# Substitutions in a minibinder against peptidyl-prolyl cis-trans isomerase

The target is a peptidyl-prolyl cis-trans isomerase.

Target sequence: MKKAIIATAKGEIELELFDKEAPNTVANFEKLATSGYYDGLIFHRVIPNFMIQGGCPDGTGCGGPGYHIDCEINSHKHGTGALSMAHAGKNTGGSQFFITHCPQRHLDGVHTVFGNVVKGQDVVDSIKMGDKMESVRVVDEA

Starting minibinder: SLEERLRRAEERFPPEAIRRLRRAMRRLRRLVERGRTGNELFFEVMNELLEGLTAEEGEGFYDFLRAYFFELRREAARRR

Modelled complex:
């Protein structure tokens, strides 16, 4: 099982990654994480009772890694703690992702759900705009 | 335009929420006029504004104020 660990000053967020249902999305996230791309980036868009969003290299919400990935729509739903790919339309995802505070079912079928929180939803719920991801790691727990 | 987007927000959301939005707009303008243009100031204003708003209000106001802040910074850069 692949897991992501997002370290913040407020604690760690541990997420299961859905590498079978969203293999290219997970591979892209893992590549960016292990290269240090996310280290020091912030959650630049945090909307209470909705989600926290981060992974923009310049903190503006307009940035990305210089390429796009295709959506991998699957049967996973935007429940509490869903890890999902941000985009500006179909097949425009890059590096930005969001984690839901609570169910957001109107997003099902529109964004690729590629993981879910297994530990640290309280940390997700405590994140404010500007809070930093100190590190993002992907580990393979067999 | 920003004016048209603000007008649509005024039609869509309660007057109390719009008052808070306009207060945040004035605060951002004052900060930028005093030369304070860093993203951290935008985040402080937004974190205060979004407390107690619905998710729908929060999402709409974030999108609008982000565009508004960018425009203020662009205008400030031209005056130098």
């Amino acid at each position: 099982m692949k897991k992501a660990i997002i370290a913040t000053a407020k604690g760690e967020i541990e997420l299961e990654l859905f590498d079978k249902e969203a293999p290219n999305t997970v591979a892209n996230f893992e590549k960016l994480a292990t290269s240090g791309y996310y280290d020091g980036l912030i959650f630049h868009r945090v909307i209470p009772n909705f989600m926290i969003q981060g992974g923009c290299p310049d903190g503006t919400g307009c940035g990305g890694p210089g390429y796009h990935i295709d959506c991998e729509i699957n049967s996973h739903k935007h429940g509490t703690g869903a890890l999902s790919m941000a985009h500006a339309g179909k097949n425009t995802g890059g590096s930005q992702f969001f984690i839901t505070h609570c169910p957001q079912r109107h997003l099902d079928g529109v964004h690729t759900v590629f993981g879910n929180v297994v530990k640290g939803q309280d940390v997700v719920d405590s994140i404010k705009m500007g809070d930093k991801m100190e590190s993002v790691r992907v580990v393979d727990e067999a | 335009s920003l004016e048209e987007r603000l007008r649509r927000a005024e039609e869509r959301f309660p007057p109390e929420a719009i008052r808070r939005l306009r207060r945040a707009m004035r605060r951002l303008r004052r900060l930028v006029e005093r030369g304070r243009t860093g993203n951290e100031l935008f985040f402080e204003v937004m974190n205060e504004l979004l407390e107690g708003l619905t998710a729908e209000e929060g999402e709409g106001f974030y999108d609008f104020l982000r565009a508004y802040f960018f425009e203020l910074r662009r205008e400030a850069a031209r005056r130098r």

None of these binders was made or tested; all structures and binding effects are predictions.

## M46I/L53I/R66Y

Which is predicted to bind more strongly, M46I/L53I/R66Y or the starting design?

Result: The starting design, by a wide predicted margin. Its Met46 (helix 3) rests against target Met129, loop residue Leu53 grazes target Asn49, and Arg66 (helix 4) hydrogen-bonds to the target's Thr60 backbone. The variant cannot be placed reliably, so the cause is unclear. The start remains the working design.

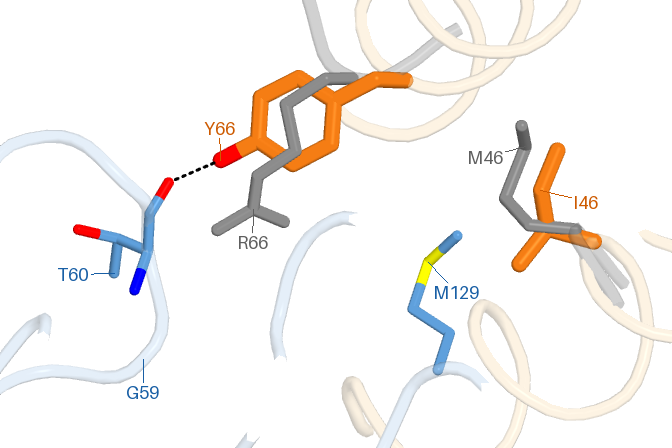
R66Y and M46I near target Gly59, Thr60 and Met129, with old side chains gray, new ones orange and target residues blue. Here and below, any dashes link polar atoms that lie close in one sampled model; the text counts only contacts that most of the models share.

## L50N/R66L

Is predicted binding tighter or looser after L50N/R66L?

Result: Neither, really. In helix 3, Asn50 keeps leucine's contact with target Pro48 and adds a hydrogen bond to the target's Val46 backbone. Leu66's side chain cannot hydrogen-bond to target Thr60, and binder Glu59 leaves target Phe50. Gain and loss may cancel; neither substitution is kept.

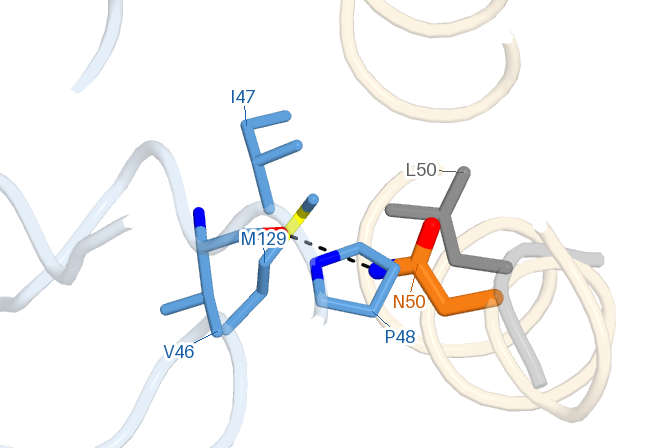
L50N beside target Val46 and Pro48.

## L41N/E59V

Is L41N/E59V likely to reinforce the interaction?

Result: Yes, stronger binding is predicted. In helix 4, Val59 gives up glutamate's salt bridge to target Arg45 but nestles against target Ile47 as well as Phe50, a greasy patch that plausibly suits a small hydrophobic group. Binder Phe70 also reaches target Thr60. Position 41 (helix 3) makes no lasting contact, though its effect is not separated. This becomes the working design.

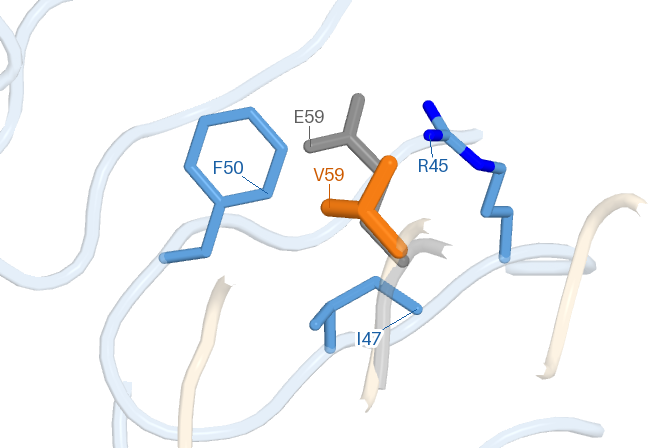
E59V among target Arg45, Ile47 and Phe50.

## L50E/F70S

Would L50E/F70S bind any differently from the working design?

Result: Yes, it is expected to bind more weakly. Glu50 still meets target Pro48, but the small Ser70 (helix 4) no longer reaches target Thr60. Binder Arg66 loses its hydrogen bond, and binder Glu51 its salt bridge to target Lys128. Lost packing or a charge beside proline could be responsible.

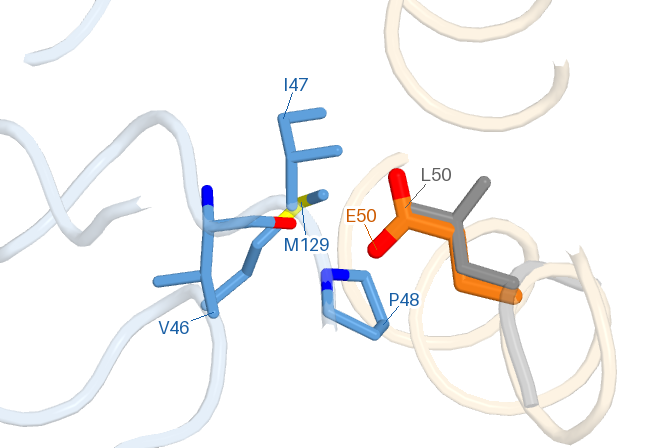
L50E beside target Val46 and Pro48.

## L50Q/R66D/F69W

Does L50Q/R66D/F69W improve complementarity?

Result: No, modelled binding worsens. Gln50 hydrogen-bonds to the target's Val46 backbone, but Asp66 and binder Phe70 lose target Thr60, and the Glu51 salt bridge goes. Trp69 (helix 4), like phenylalanine, stays off the target. Losing the hold on Thr60 may outweigh the new bond.

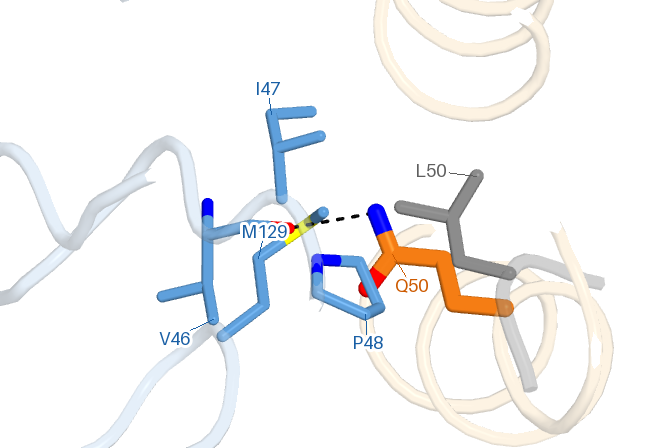
L50Q beside target Val46 and Pro48.

## G58L/R66H

Is G58L/R66H expected to be a worse binder than the working design?

Result: Yes, it is predicted to be far worse. Leu58 (helix 4) presses on target Ile47 and Pro48, where glycine only brushed Ile47. His66 keeps the hydrogen bond to target Thr60 with less packing, and the Glu51 salt bridge disappears. Leucine may crowd a close approach, although the contacts do not establish this.

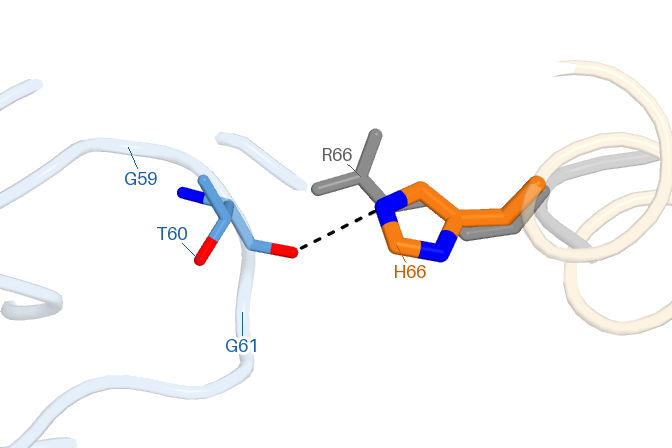
R66H near target Gly59, Thr60 and Gly61.

## E51A/Y62M

Which is expected to bind more strongly, E51A/Y62M or the working design?

Result: The working design is predicted to be much stronger. Ala51, in a loop, cannot pair with target Lys128. Tyr62 (helix 4) hydrogen-bonds to the target's His44 backbone and lies against Arg45, Ile47 and Met129; methionine keeps only Met129. Binder Arg66 switches from target Thr60 to His44, and binder Phe43 and Phe70 lose contacts, suggesting that tyrosine's ring and hydroxyl organize the interface.

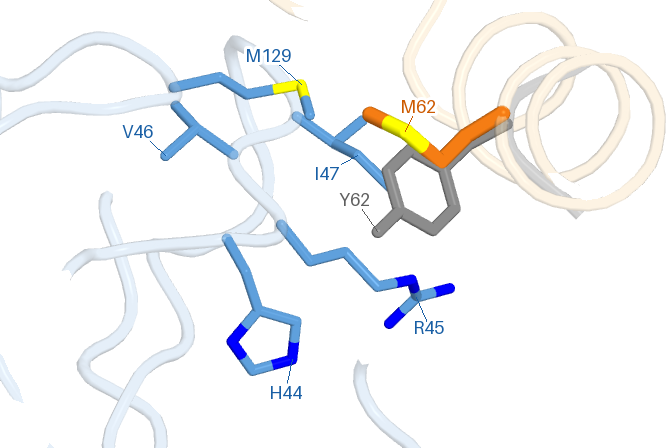
Y62M among target His44, Arg45, Ile47 and Met129.

## S1G/V32A/E71R

Does S1G/V32A/E71R tighten or loosen computed binding?

Result: Neither, really. These positions, at the N-terminus and in helices 2 and 4, have no lasting target contact before or after. The working design stands.

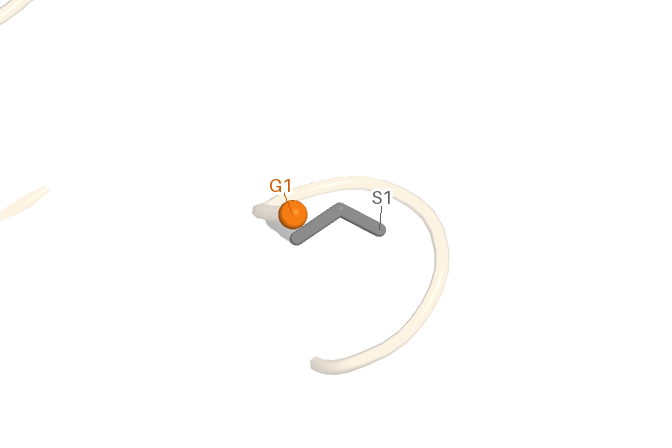
S1G, with no target residue close enough to draw.

## N39M/L50N/R66H

Is the interaction likely to be reinforced by N39M/L50N/R66H?

Result: Yes, it is predicted to be reinforced. Met39 (helix 3) lays a flexible nonpolar chain against target Thr60, which asparagine only skimmed. Asn50 bonds to the target's Val46 backbone, and His66 preserves the Thr60 hydrogen bond that Leu66 lacked. The Glu51 salt bridge is lost, so it seems dispensable. No single substitution can be credited, and all three enter the working design.

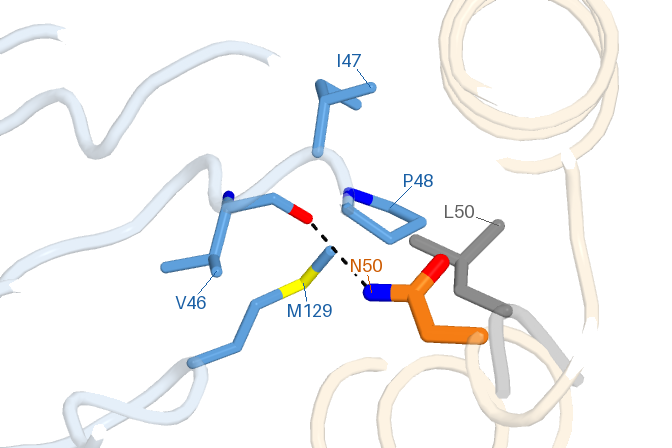
L50N beside target Val46, Ile47 and Pro48.

## M39Q/V59W

Would M39Q/V59W change the working design's predicted binding strength?

Result: Yes, a large weakening is predicted. Gln39 trades packing on target Thr60 for a hydrogen bond to the target's Gly59 backbone. Trp59 touches target Phe50 but not Ile47. Binder Asp63 loses its salt bridge to target Arg45, and binder Phe70 leaves Thr60, perhaps because the bulky indole displaces helix 4.

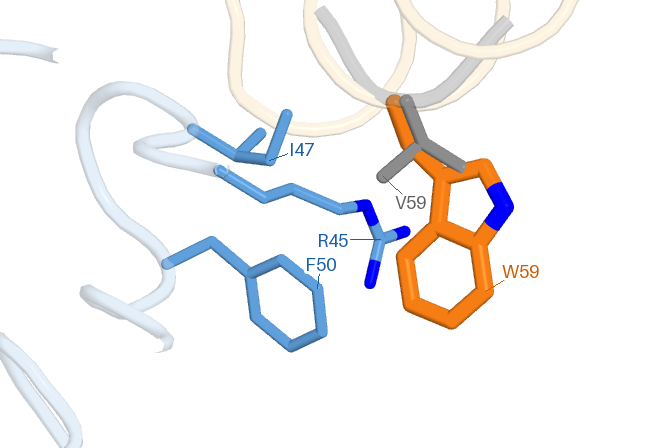
V59W among target Arg45, Ile47 and Phe50.

## N47H/L53V

Does N47H/L53V make for a better fit with the target?

Result: No, predicted binding declines. His47 (helix 3) retains asparagine's hydrogen bond to the target's Met129 backbone but not its packing there, while Val53 settles against target Pro48. The ring may fit less snugly, or valine's branching may disturb the binder's loop.

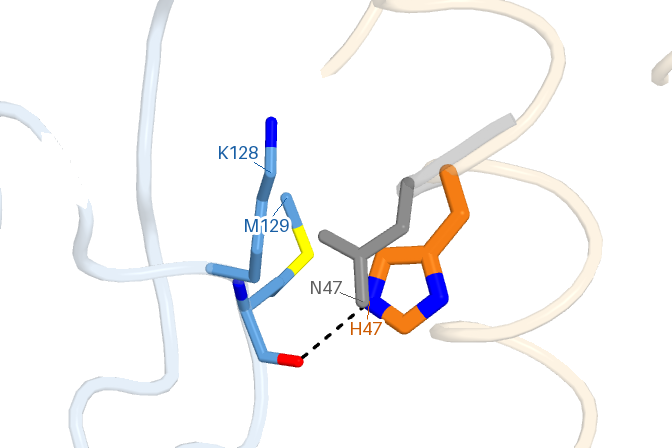
N47H beside target Lys128 and Met129.

## R5M/E44D/F70M

Is R5M/E44D/F70M predicted to be worse at binding than the working design?

Result: No, it looks equivalent in the model. Met70 covers target Thr60 as phenylalanine does, so a ring seems unnecessary. Binder positions 5 (helix 1) and 44 (helix 3) stay out of contact. Nothing is carried forward.

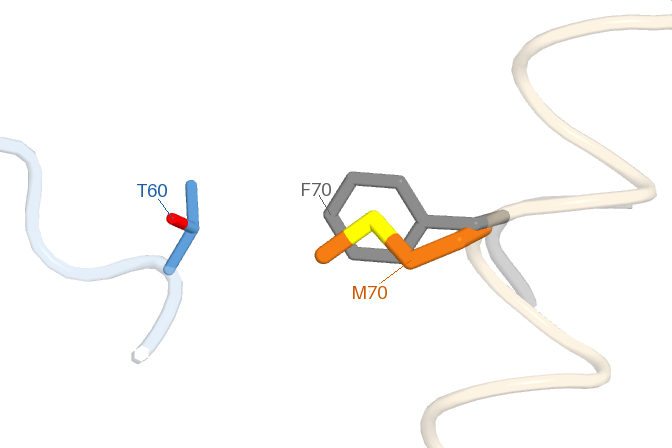
F70M beside target Thr60.

## E4R/E33A

How does E4R/E33A rank against the working design?

Result: Their predicted binding is about equal. Reversing a charge in helix 1 and removing one in helix 2 involves no steady target contact. The working design is unchanged.

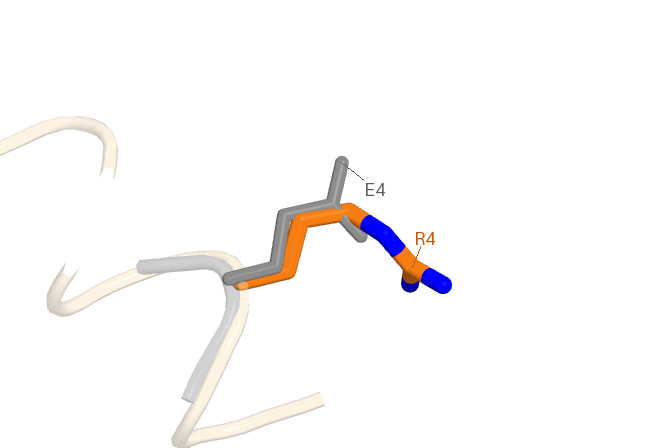
E4R, with no target residue close enough to draw.

## N47Y/N50W/L53Y

Is tighter or looser binding expected after N47Y/N50W/L53Y?

Result: Far looser binding is predicted, with no dependable placement on the target. Large aromatics replace loop residue Leu53 and the asparagines that bond to the target's Met129 and Val46 backbones. Crowding is plausible, but the new contacts are unknown.

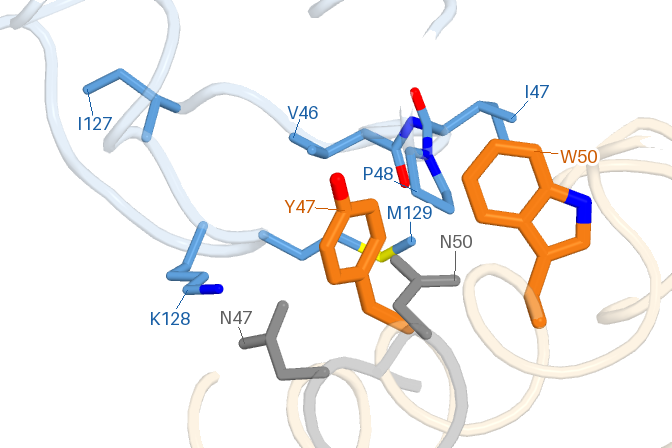
N47Y and N50W, laid onto the earlier design's pose, near target Val46, Pro48 and Met129.

## F43M/N50S/L53V

Is F43M/N50S/L53V likely to strengthen the interaction?

Result: No, it is expected to undermine it. Met43 (helix 3) keeps target Ile42, Met129 and Gly130 but misses His44, which the phenylalanine ring reaches. Ser50 stays against target Pro48 but seems too short to bond to Val46. Val53 only grazes target Asn49. Any of the three could contribute.

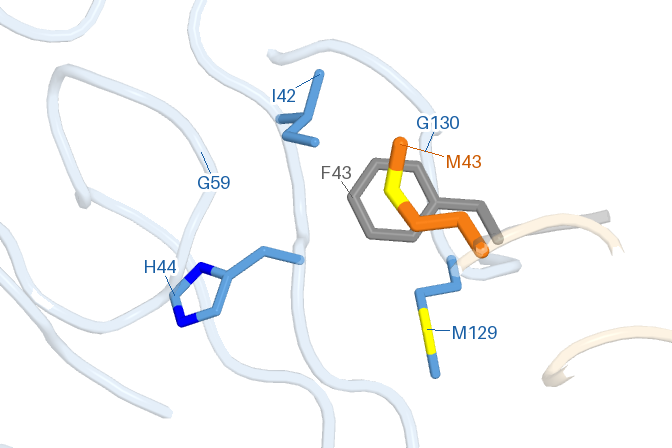
F43M among target Ile42, His44, Met129 and Gly130.

## E4R/E71R

Would E4R/E71R bind differently from the working design?

Result: No, essentially no difference is expected. Neither charge reversal, in helix 1 or helix 4, engages the target, and neither is kept.

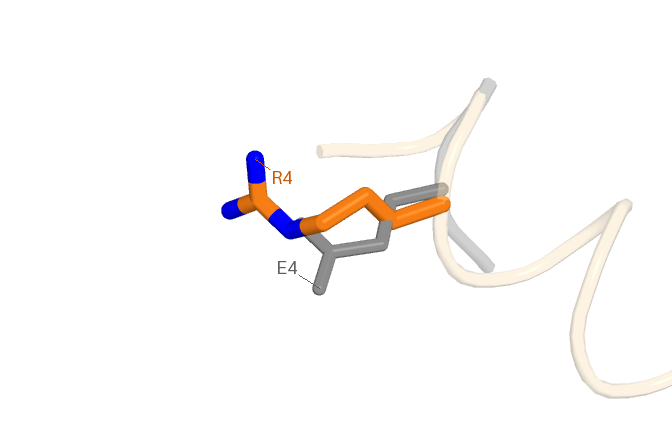
E4R, with no target residue near enough to show.

## S1G/E44D

Does S1G/E44D improve complementarity?

Result: No, computed binding is about the same. Both shortened residues, at the N-terminus and in helix 3, remain clear of the target. The working design stands.

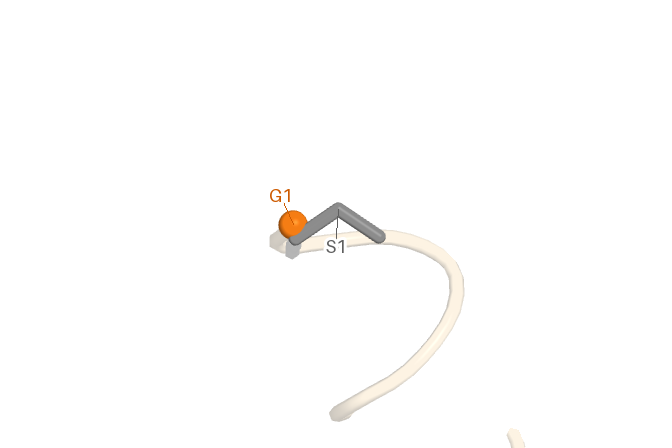
S1G, with no target residue near enough to show.

## The final design

The best design carries N39M/L41N/L50N/E59V/R66H. It is predicted to bind more strongly than the start, with a confidently modelled interface.

Final sequence: SLEERLRRAEERFPPEAIRRLRRAMRRLRRLVERGRTGMENFFEVMNELNEGLTAEEGVGFYDFLHAYFFELRREAARRR

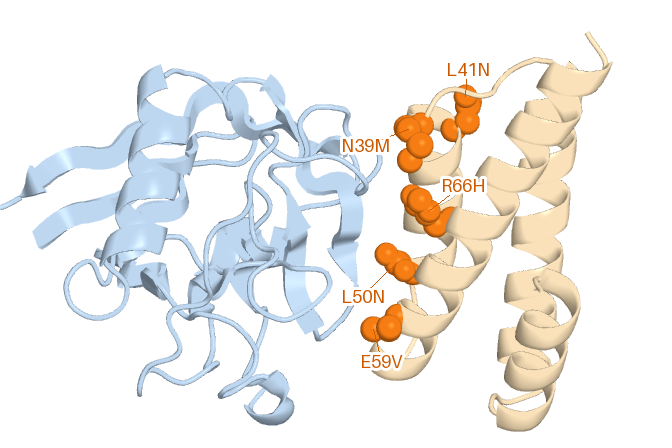
The final complex, with the target pale blue, the binder pale orange and side chains that differ from the start as orange spheres.

## What this target wants

The predictions favor a binder whose helices 3 and 4 combine nonpolar packing with hydrogen bonds to the target's backbone, though every substitution was tried in combination.

For packing, they favor Phe43 over target Ile42, His44, Met129 and Gly130, Met46 against Met129, and a compact Val59 against Ile47 and Phe50. Met39 and either phenylalanine or methionine at 70 cover target Thr60.

For backbone bonds, they favor Tyr62 to target His44, Asn47 to Met129, Asn50 to Val46, and histidine or arginine at 66 to Thr60. Binder Asp63 supplies the salt bridge to target Arg45.

Changes to avoid, on these predictions, are added bulk at binder positions 47, 50, 58 and 59, loss of the rings at 43 and 62, and short polar residues such as Asp66 or Ser70. Every variant replacing Leu53 also fares worse. Substitutions confined to positions off the interface make little predicted difference.